# A nanobody against a Bacteroidota helix-turn-helix protein

The surface covered by this nanobody combined helices, strands and loops of a helix-turn-helix domain-containing protein from Bacteroidota. All structures and binding outcomes here were computed, not measured.

Target sequence: MANKIDFGSSVFNELLERLAEDERLLLTHMGLVAALLYYHHNDREKKGYFRGSRSKLMRISRIKSIATYHKCLSDLVSYGYVEYQPSWHPSLGSRFRLAPLS

Starting nanobody: QVQLQESGGGLVQPGGSLRLSCIASGRTSGIDDMGWFRQVPGKERTFVSGIIVSTGLAYYVNSVKGRFTISRDRAKNTVYLQMNSLKPEDTAVYYCAALDEDAKAVYWGQGTQVTVSS

Structure prediction before any mutation:
């Protein structure tokens, strides 16, 4: 249960407040955050890291182009919302952590 | 297929610097994650640094943060690793890598030797 999101928790409410106040975030960033929250909530790995693939994250976030996906991901990493560890194993998805929820 | 060619390795004293280059050629469309691994004989390759080529976002293993800098030149299809403050434990064969998430494949260069010794 370490990766389950408690939607009533102060940690989750602080994340929502950060997102609401961060004027750098666009609709596409919010879509990607939603996709990452989905995988975080359903993840089986310990330590708050979870696996995701580009194609699934794009589908859930409704991001249509790879260029937009990478821009949004890079922004979220730079702004301190996401830790990203690409998978250099052919059959494994990349690892992500939502830094505010860890 | 993607071909990767490393260069810039060599012998250097502790505290010295080297700059590695990796030129990508062939079918490079769809390749946006590139990086560097290193391997000591008898051990598996380990991650050193990576970059999202389209945005320039860089990431590093902790042991090289502050000493190594990854960068790219999109016009030349080239990724660089600037290695400063080199230590004997940085001695390894350095491999360039390119990740193709759609093909679920990693492409590797042939490696360049870096030796740090007095």
């Amino acid at each position: 249960m370490a990766n389950k999101i408690d939607f009533g928790s102060s940690v989750f409410n602080e994340l929502l407040e950060r997102l609401a106040e961060d004027e750098r975030l666009l609709l596409t960033h919010m879509g990607l955050v939603a996709a990452l929250l989905y995988y975080h909530h359903n993840d089986r790995e310990k330590k708050g890291y979870f696996r995701g693939s580009r194609s699934k994250l794009m589908r859930i976030s409704r991001i249509k182009s790879i260029a937009t996906y990478h821009k949004c991901l890079s922004d979220l990493v730079s702004y301190g919302y996401v830790e990203y560890q690409p998978s250099w194993h052919p059959s494994l998805g990349s690892r992500f952590r939502l830094a505010p929820l860890s | 297929q993607v071909q990767l060619q490393e260069s810039g390795g060599g012998l250097v004293q502790p505290g010295g610097s080297l700059r590695l280059s990796c030129i990508a050629s062939g079918r490079t469309s769809g390749i946006d994650d590139m990086g560097w691994f290193r391997q000591v004989p008898g051990k598996e390759r380990t991650f050193v640094s990576g970059i999202i080529v389209s945005t320039g976002l860089a990431y590093y293993v902790n042991s090289v943060k502050g000493r190594f800098t990854i960068s790219r030149d999109r016009a030349k299809n080239t990724v660089y690793l600037q290695m400063n403050s080199l230590k004997p434990e940085d001695t390894a064969v350095y491999y360039c890598a390119a990740l193709d998430e759609d093909a679920k494949a990693v492409y590797w260069g042939q490696g360049t030797q870096v030796t740090v010794s007095s």

Numbering runs sequentially along each chain, not by an antibody scheme. Each design was made from the incumbent, the best so far, and its mutations were carried forward only if it took over.

## Design 1: G35R+L99D

The starting nanobody had no reliable pose, so its Gly35 (CDR1) and Leu99 (CDR3) had no assignable partners. G35R+L99D was a predicted loss for binding. The mutant could not be placed reliably either, leaving the loss unexplained.

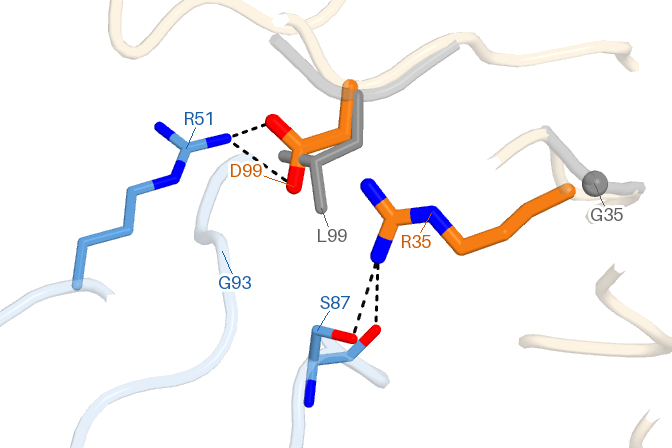
G35R+L99D near target Arg51, Ser87 and Gly93, with the old binder laid onto the new pose, old side chains gray, new ones orange and target residues blue. The close-ups each come from a single predicted structure, whose polar contacts are dashed; the description keeps to bonds found in a majority of the models.

## Design 2: D33L+S54A

Binder Asp33 (CDR1) and Ser54 (CDR2) likewise had no assignable contacts. D33L+S54A was predicted to make the nanobody bind far better, and this became the incumbent. In the pose that emerged, Leu33 lay against target Pro86 and Trp88, and Ala54 against target His70. Nonpolar side chains probably suited these rings better, though neither mutation was tested alone.

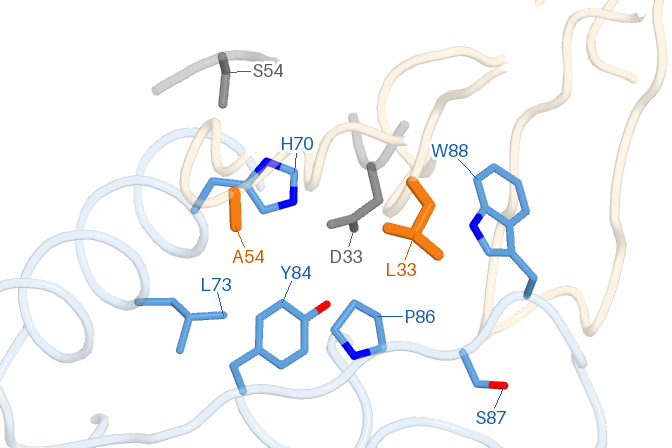
D33L+S54A with target His70, Pro86 and Trp88.

## Design 3: V53L+A98P+D102S

Binder Val53 (CDR2) grazed target His70, and Ala98 (CDR3) grazed Trp88. Asp102, also in CDR3, formed a salt bridge with target Arg54 and hydrogen bonds with Ser55. Upon V53L+A98P+D102S, the complex was expected to form far less readily. Ser102 only brushed Arg54, Leu53 had no stable partner, and Pro98 stayed marginal. The pose shifted, and binder Leu33 left Pro86 and Trp88. Losing the carboxylate plausibly removed an anchor.

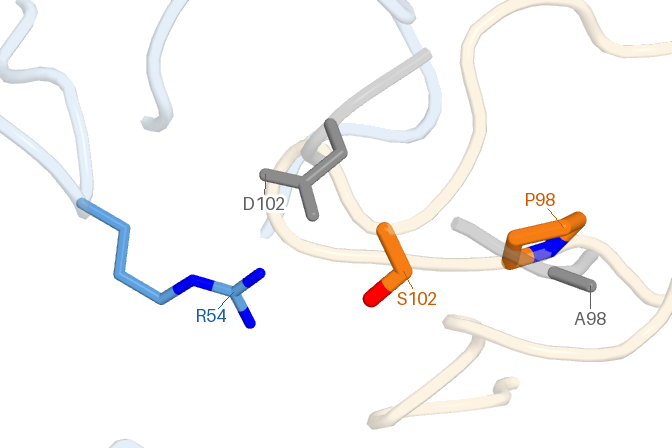
D102S and A98P with target Arg54, the old binder laid onto the new pose.

## Design 4: Y59F+V106Q

Binder Tyr59 (CDR2) hydrogen-bonded to target Trp88, while Val106 (CDR3) rested against Trp88 and Pro90. With Y59F+V106Q, predicted binding ranked far below the incumbent's. Phe59 made no lasting contact. Gln106 kept Pro90 but exchanged packing against Trp88 for a hydrogen bond to its backbone, probably a poor trade beside a large aromatic ring.

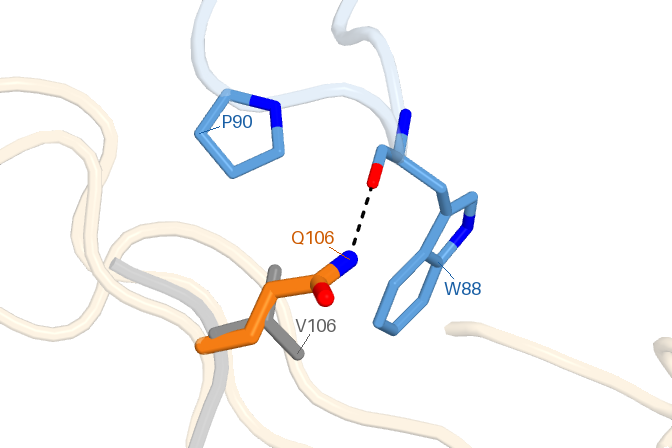
V106Q with target Trp88 and Pro90.

## Design 5: M34V+V106I

Binder Met34 (CDR1) skimmed target Trp88, and Val106 contacted Trp88 and Pro90. M34V+V106I was a computed gain for binding and gave the new incumbent. Both positions kept their partners, and binder Leu33 additionally reached target Ser87. Isoleucine may have filled the space better, or Val34 may have adjusted its neighbor.

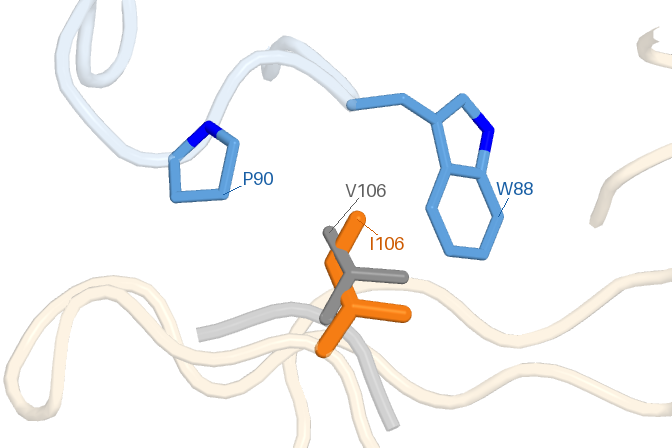
V106I beside target Trp88 and Pro90.

## Design 6: S29N+G35F

In CDR1, Ser29 lightly touched target Ile66 and His70, as Gly35 did Trp88. S29N+G35F was predicted to make the nanobody bind far worse. No trustworthy pose remained, so crowding of Trp88 by the new phenyl ring is only a guess.

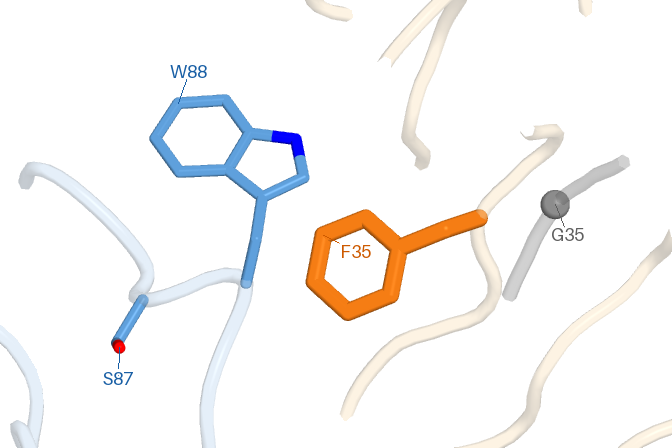
G35F with target Ser87 and Trp88.

## Design 7: L33G+D102G

Binder Leu33 covered target Pro86, Ser87 and Trp88, while Asp102 held target Arg54 and Ser55. Upon L33G+D102G, the modelled complex formed far less readily. The glycines scarcely reached either patch. Stripping both side chains probably cost nonpolar packing and charge pairing at once.

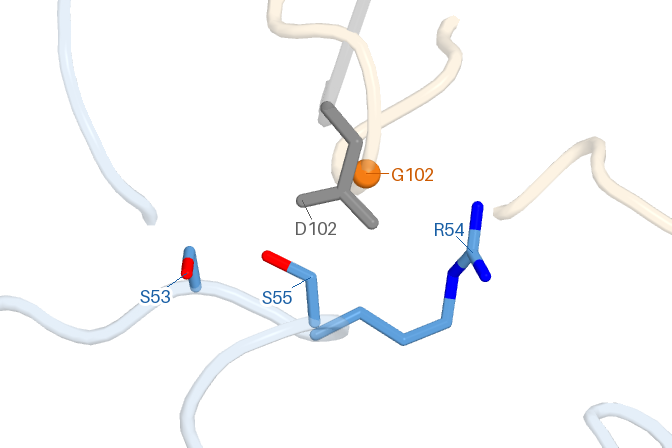
D102G with target Ser53, Arg54 and Ser55.

## Design 8: A98N+L99V

In CDR3, Ala98 grazed target Trp88, and Leu99 leaned on Trp88 and Pro90. With A98N+L99V, the nanobody ranked below the incumbent in predicted binding. Val99 kept both partners, and Asn98 had no steady one. The pose moved, breaking the hydrogen bond from binder Gly30's backbone to target Arg54, so the cost may have been indirect.

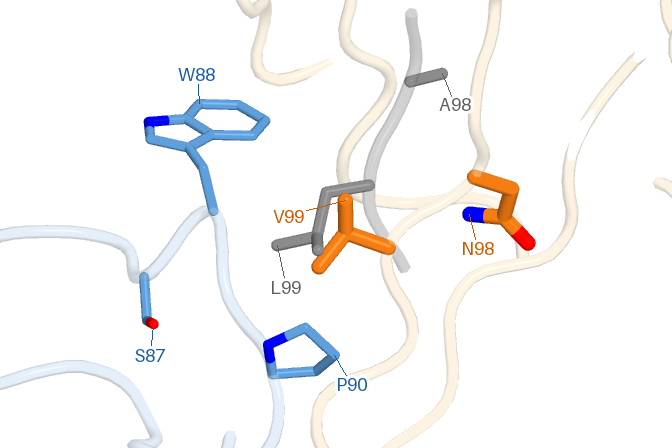
A98N+L99V near target Ser87, Trp88 and Pro90.

## Design 9: A97I+I106W

Ala97 and Ile106 of CDR3 both met target Trp88, and Ile106 also met Pro90. A97I+I106W was a predicted loss for binding. Trp106 added target His89, but binder residues 97 and 99 both lost their packing against Trp88. The extra bulk probably spoiled a close fit around that ring.

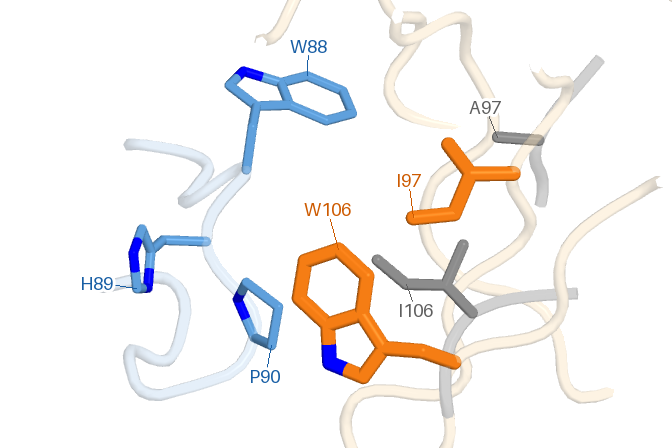
A97I+I106W with target Trp88, His89 and Pro90.

## Design 10: L33V+D102W

Binder Leu33 spanned target Pro86 through Trp88, and Asp102 bonded to target Arg54 and Ser55. L33V+D102W was expected to make the nanobody bind far worse. Val33 lost Ser87. Trp102 lay across target Arg54, Ser55 and Met58 without the salt bridge or hydrogen bonds, and neighboring Glu101 let go of target Gly93 and Ser94. Bulk apparently could not replace polar pairing.

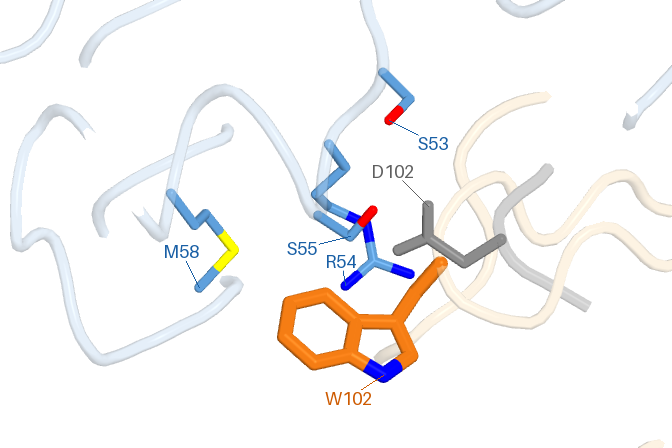
D102W with target Arg54, Ser55 and Met58.

## Design 11: T55H+D102Y

Binder Thr55 (CDR2) sat against Val77 on a target helix, while Asp102 engaged target Arg54 and Ser55. Upon T55H+D102Y, the complex was predicted to form far less readily. The pose became too uncertain to read. Removing the negative charge was a plausible cause, although histidine may also have fitted poorly.

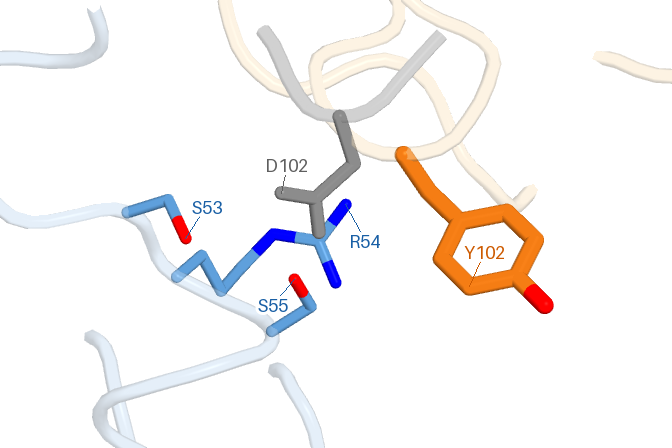
D102Y near target Ser53, Arg54 and Ser55.

## Design 12: L33H+V34M

Binder Leu33 lay along target Pro86, Ser87 and Trp88, with Val34 just brushing Trp88. With L33H+V34M, computed binding ranked below the incumbent's. His33 hydrogen-bonded to target Tyr84 and kept Pro86 and Trp88, but the pose shifted and binder Ile52 lost Tyr84 and Pro86. The polar ring may have displaced useful packing, though the return to Met34 could have contributed.

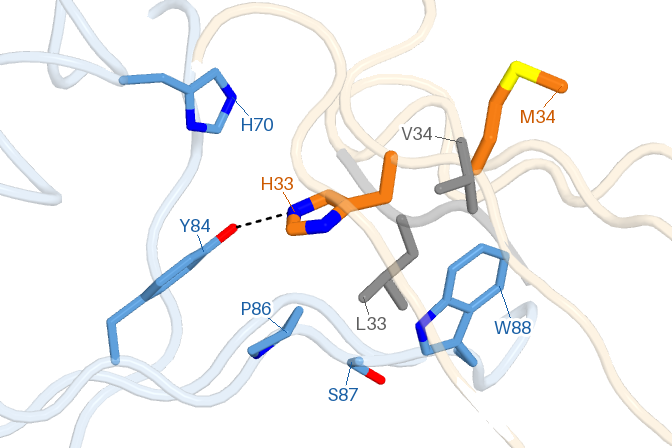
L33H+V34M with target Tyr84, Pro86 and Trp88.

## Design 13: G35R+I52V

Binder Gly35 skimmed target Trp88, and Ile52 (CDR2) rested on target Tyr84 and Pro86. G35R+I52V was a large predicted loss for binding. Arg35 hydrogen-bonded to the target backbone at Ser87, His89, Pro90 and Leu92, while Val52 kept only Tyr84. In the altered pose, binder Leu33 lost its hold on the Trp88 loop. Making room for arginine probably cost more than its bonds returned.

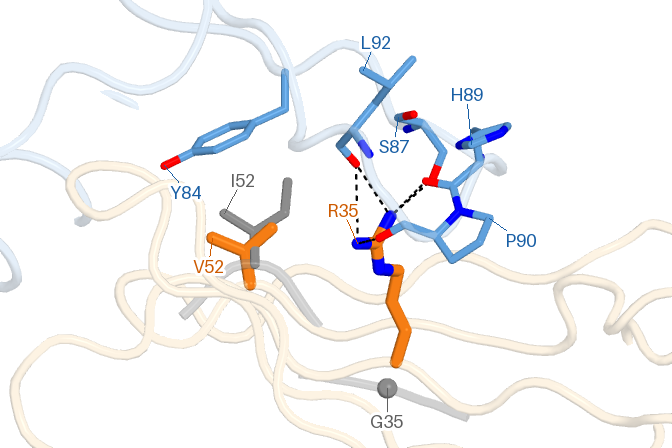
G35R+I52V with target Tyr84, Ser87, His89, Pro90 and Leu92, the old binder laid onto the new pose.

## Design 14: D32I+V34A

In CDR1, Asp32 formed a salt bridge with target Arg54, and Val34 grazed Trp88. D32I+V34A was predicted to make the nanobody bind worse. Both new side chains made only glancing contacts, and binder Gly30 and Asp100 also lost their bonds to Arg54. This suggested that Asp32 helped organize a network around the arginine.

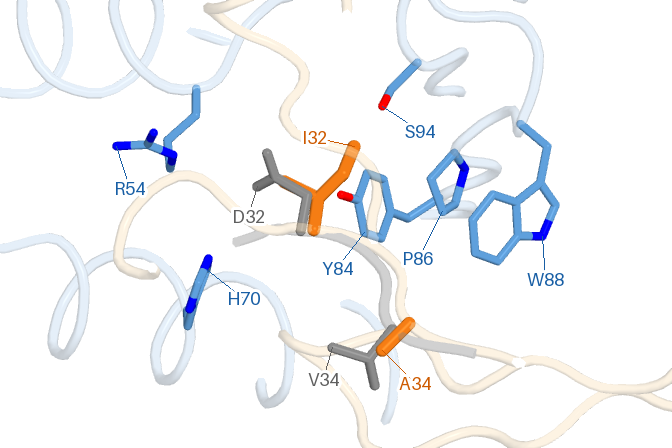
D32I+V34A with target Arg54, Tyr84, Pro86, Trp88 and Ser94.

## Design 15: L33N+A54S+I106V

Binder Leu33 and Ile106 contacted the target's Trp88 loop, while Ala54 met target His70 and Leu73. Upon L33N+A54S+I106V, the modelled complex formed far less readily. Asn33 hydrogen-bonded to the target's Ser87 backbone but lost Pro86, Ser54 lost Leu73, and Val106 lost Pro90. Thinner nonpolar packing across these sites was the likely cause.

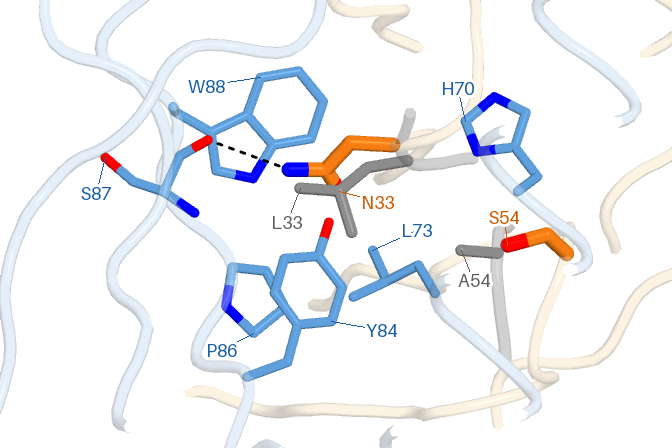
L33N and A54S with target His70, Leu73, Pro86, Ser87 and Trp88.

## Design 16: Y59R+A98F+A105K

Binder Tyr59 hydrogen-bonded to target Trp88, while Ala98 and Ala105 of CDR3 brushed Trp88 and Pro90, respectively. With Y59R+A98F+A105K, the design ranked above the incumbent in predicted binding and replaced it. Arg59 and Phe98 had no persistent target contacts, and Lys105 only grazed Pro90. The contacts did not explain the gain, but the tyrosine's hydrogen bond appeared dispensable.

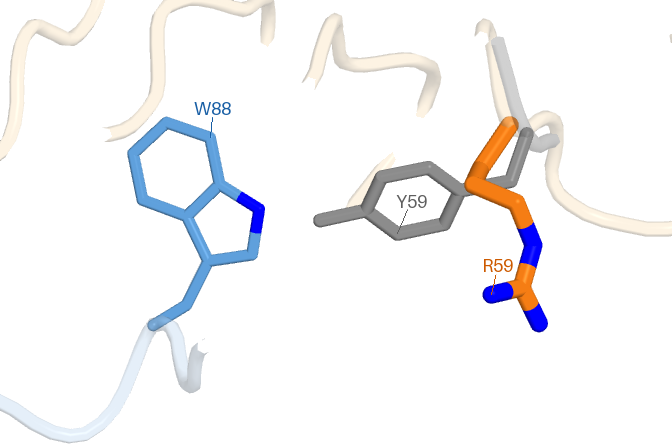
Y59R with target Trp88.

## The final design: D33L+M34V+S54A+Y59R+A98F+A105K+V106I

Design 16 was the best overall, with a confidently modelled interface and far better predicted binding than the start.

Final sequence: QVQLQESGGGLVQPGGSLRLSCIASGRTSGIDLVGWFRQVPGKERTFVSGIIVATGLARYVNSVKGRFTISRDRAKNTVYLQMNSLKPEDTAVYYCAFLDEDAKKIYWGQGTQVTVSS

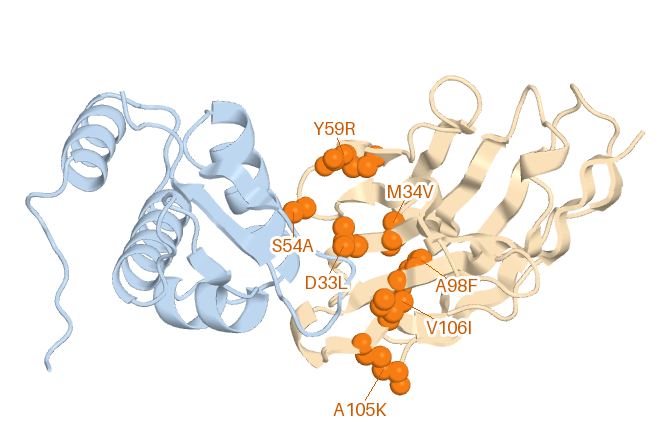
The whole final complex, with the target pale blue, the binder pale orange and side chains that differ from the start as orange spheres.

## What this target wants from a binder

The predictions favored a close nonpolar fit around the target's Trp88 loop. Binder Leu33, Ala97, Leu99 and Ile106 gathered around the tryptophan with framework Phe37 and Phe47, while Ile52 covered target Tyr84 and Pro86. Nearby, binder Val53 and Ala54 met target His70, and Thr55 met Ser74 and Val77.

At target Arg54, the predictions favored acidic side chains. Binder Asp32, Asp100 and Asp102 formed salt bridges with it, supported by hydrogen bonds from Glu101 and the Gly30 backbone. Every design that replaced Asp102 fared far worse, although each also carried other mutations.

With the same caveat, the predictions argued against removing Asp32, making position 33 smaller or polar, putting a large side chain at Gly35, and placing glutamine or tryptophan at 106. New hydrogen bonds to the Trp88 loop did not rescue designs that gave up nonpolar packing there.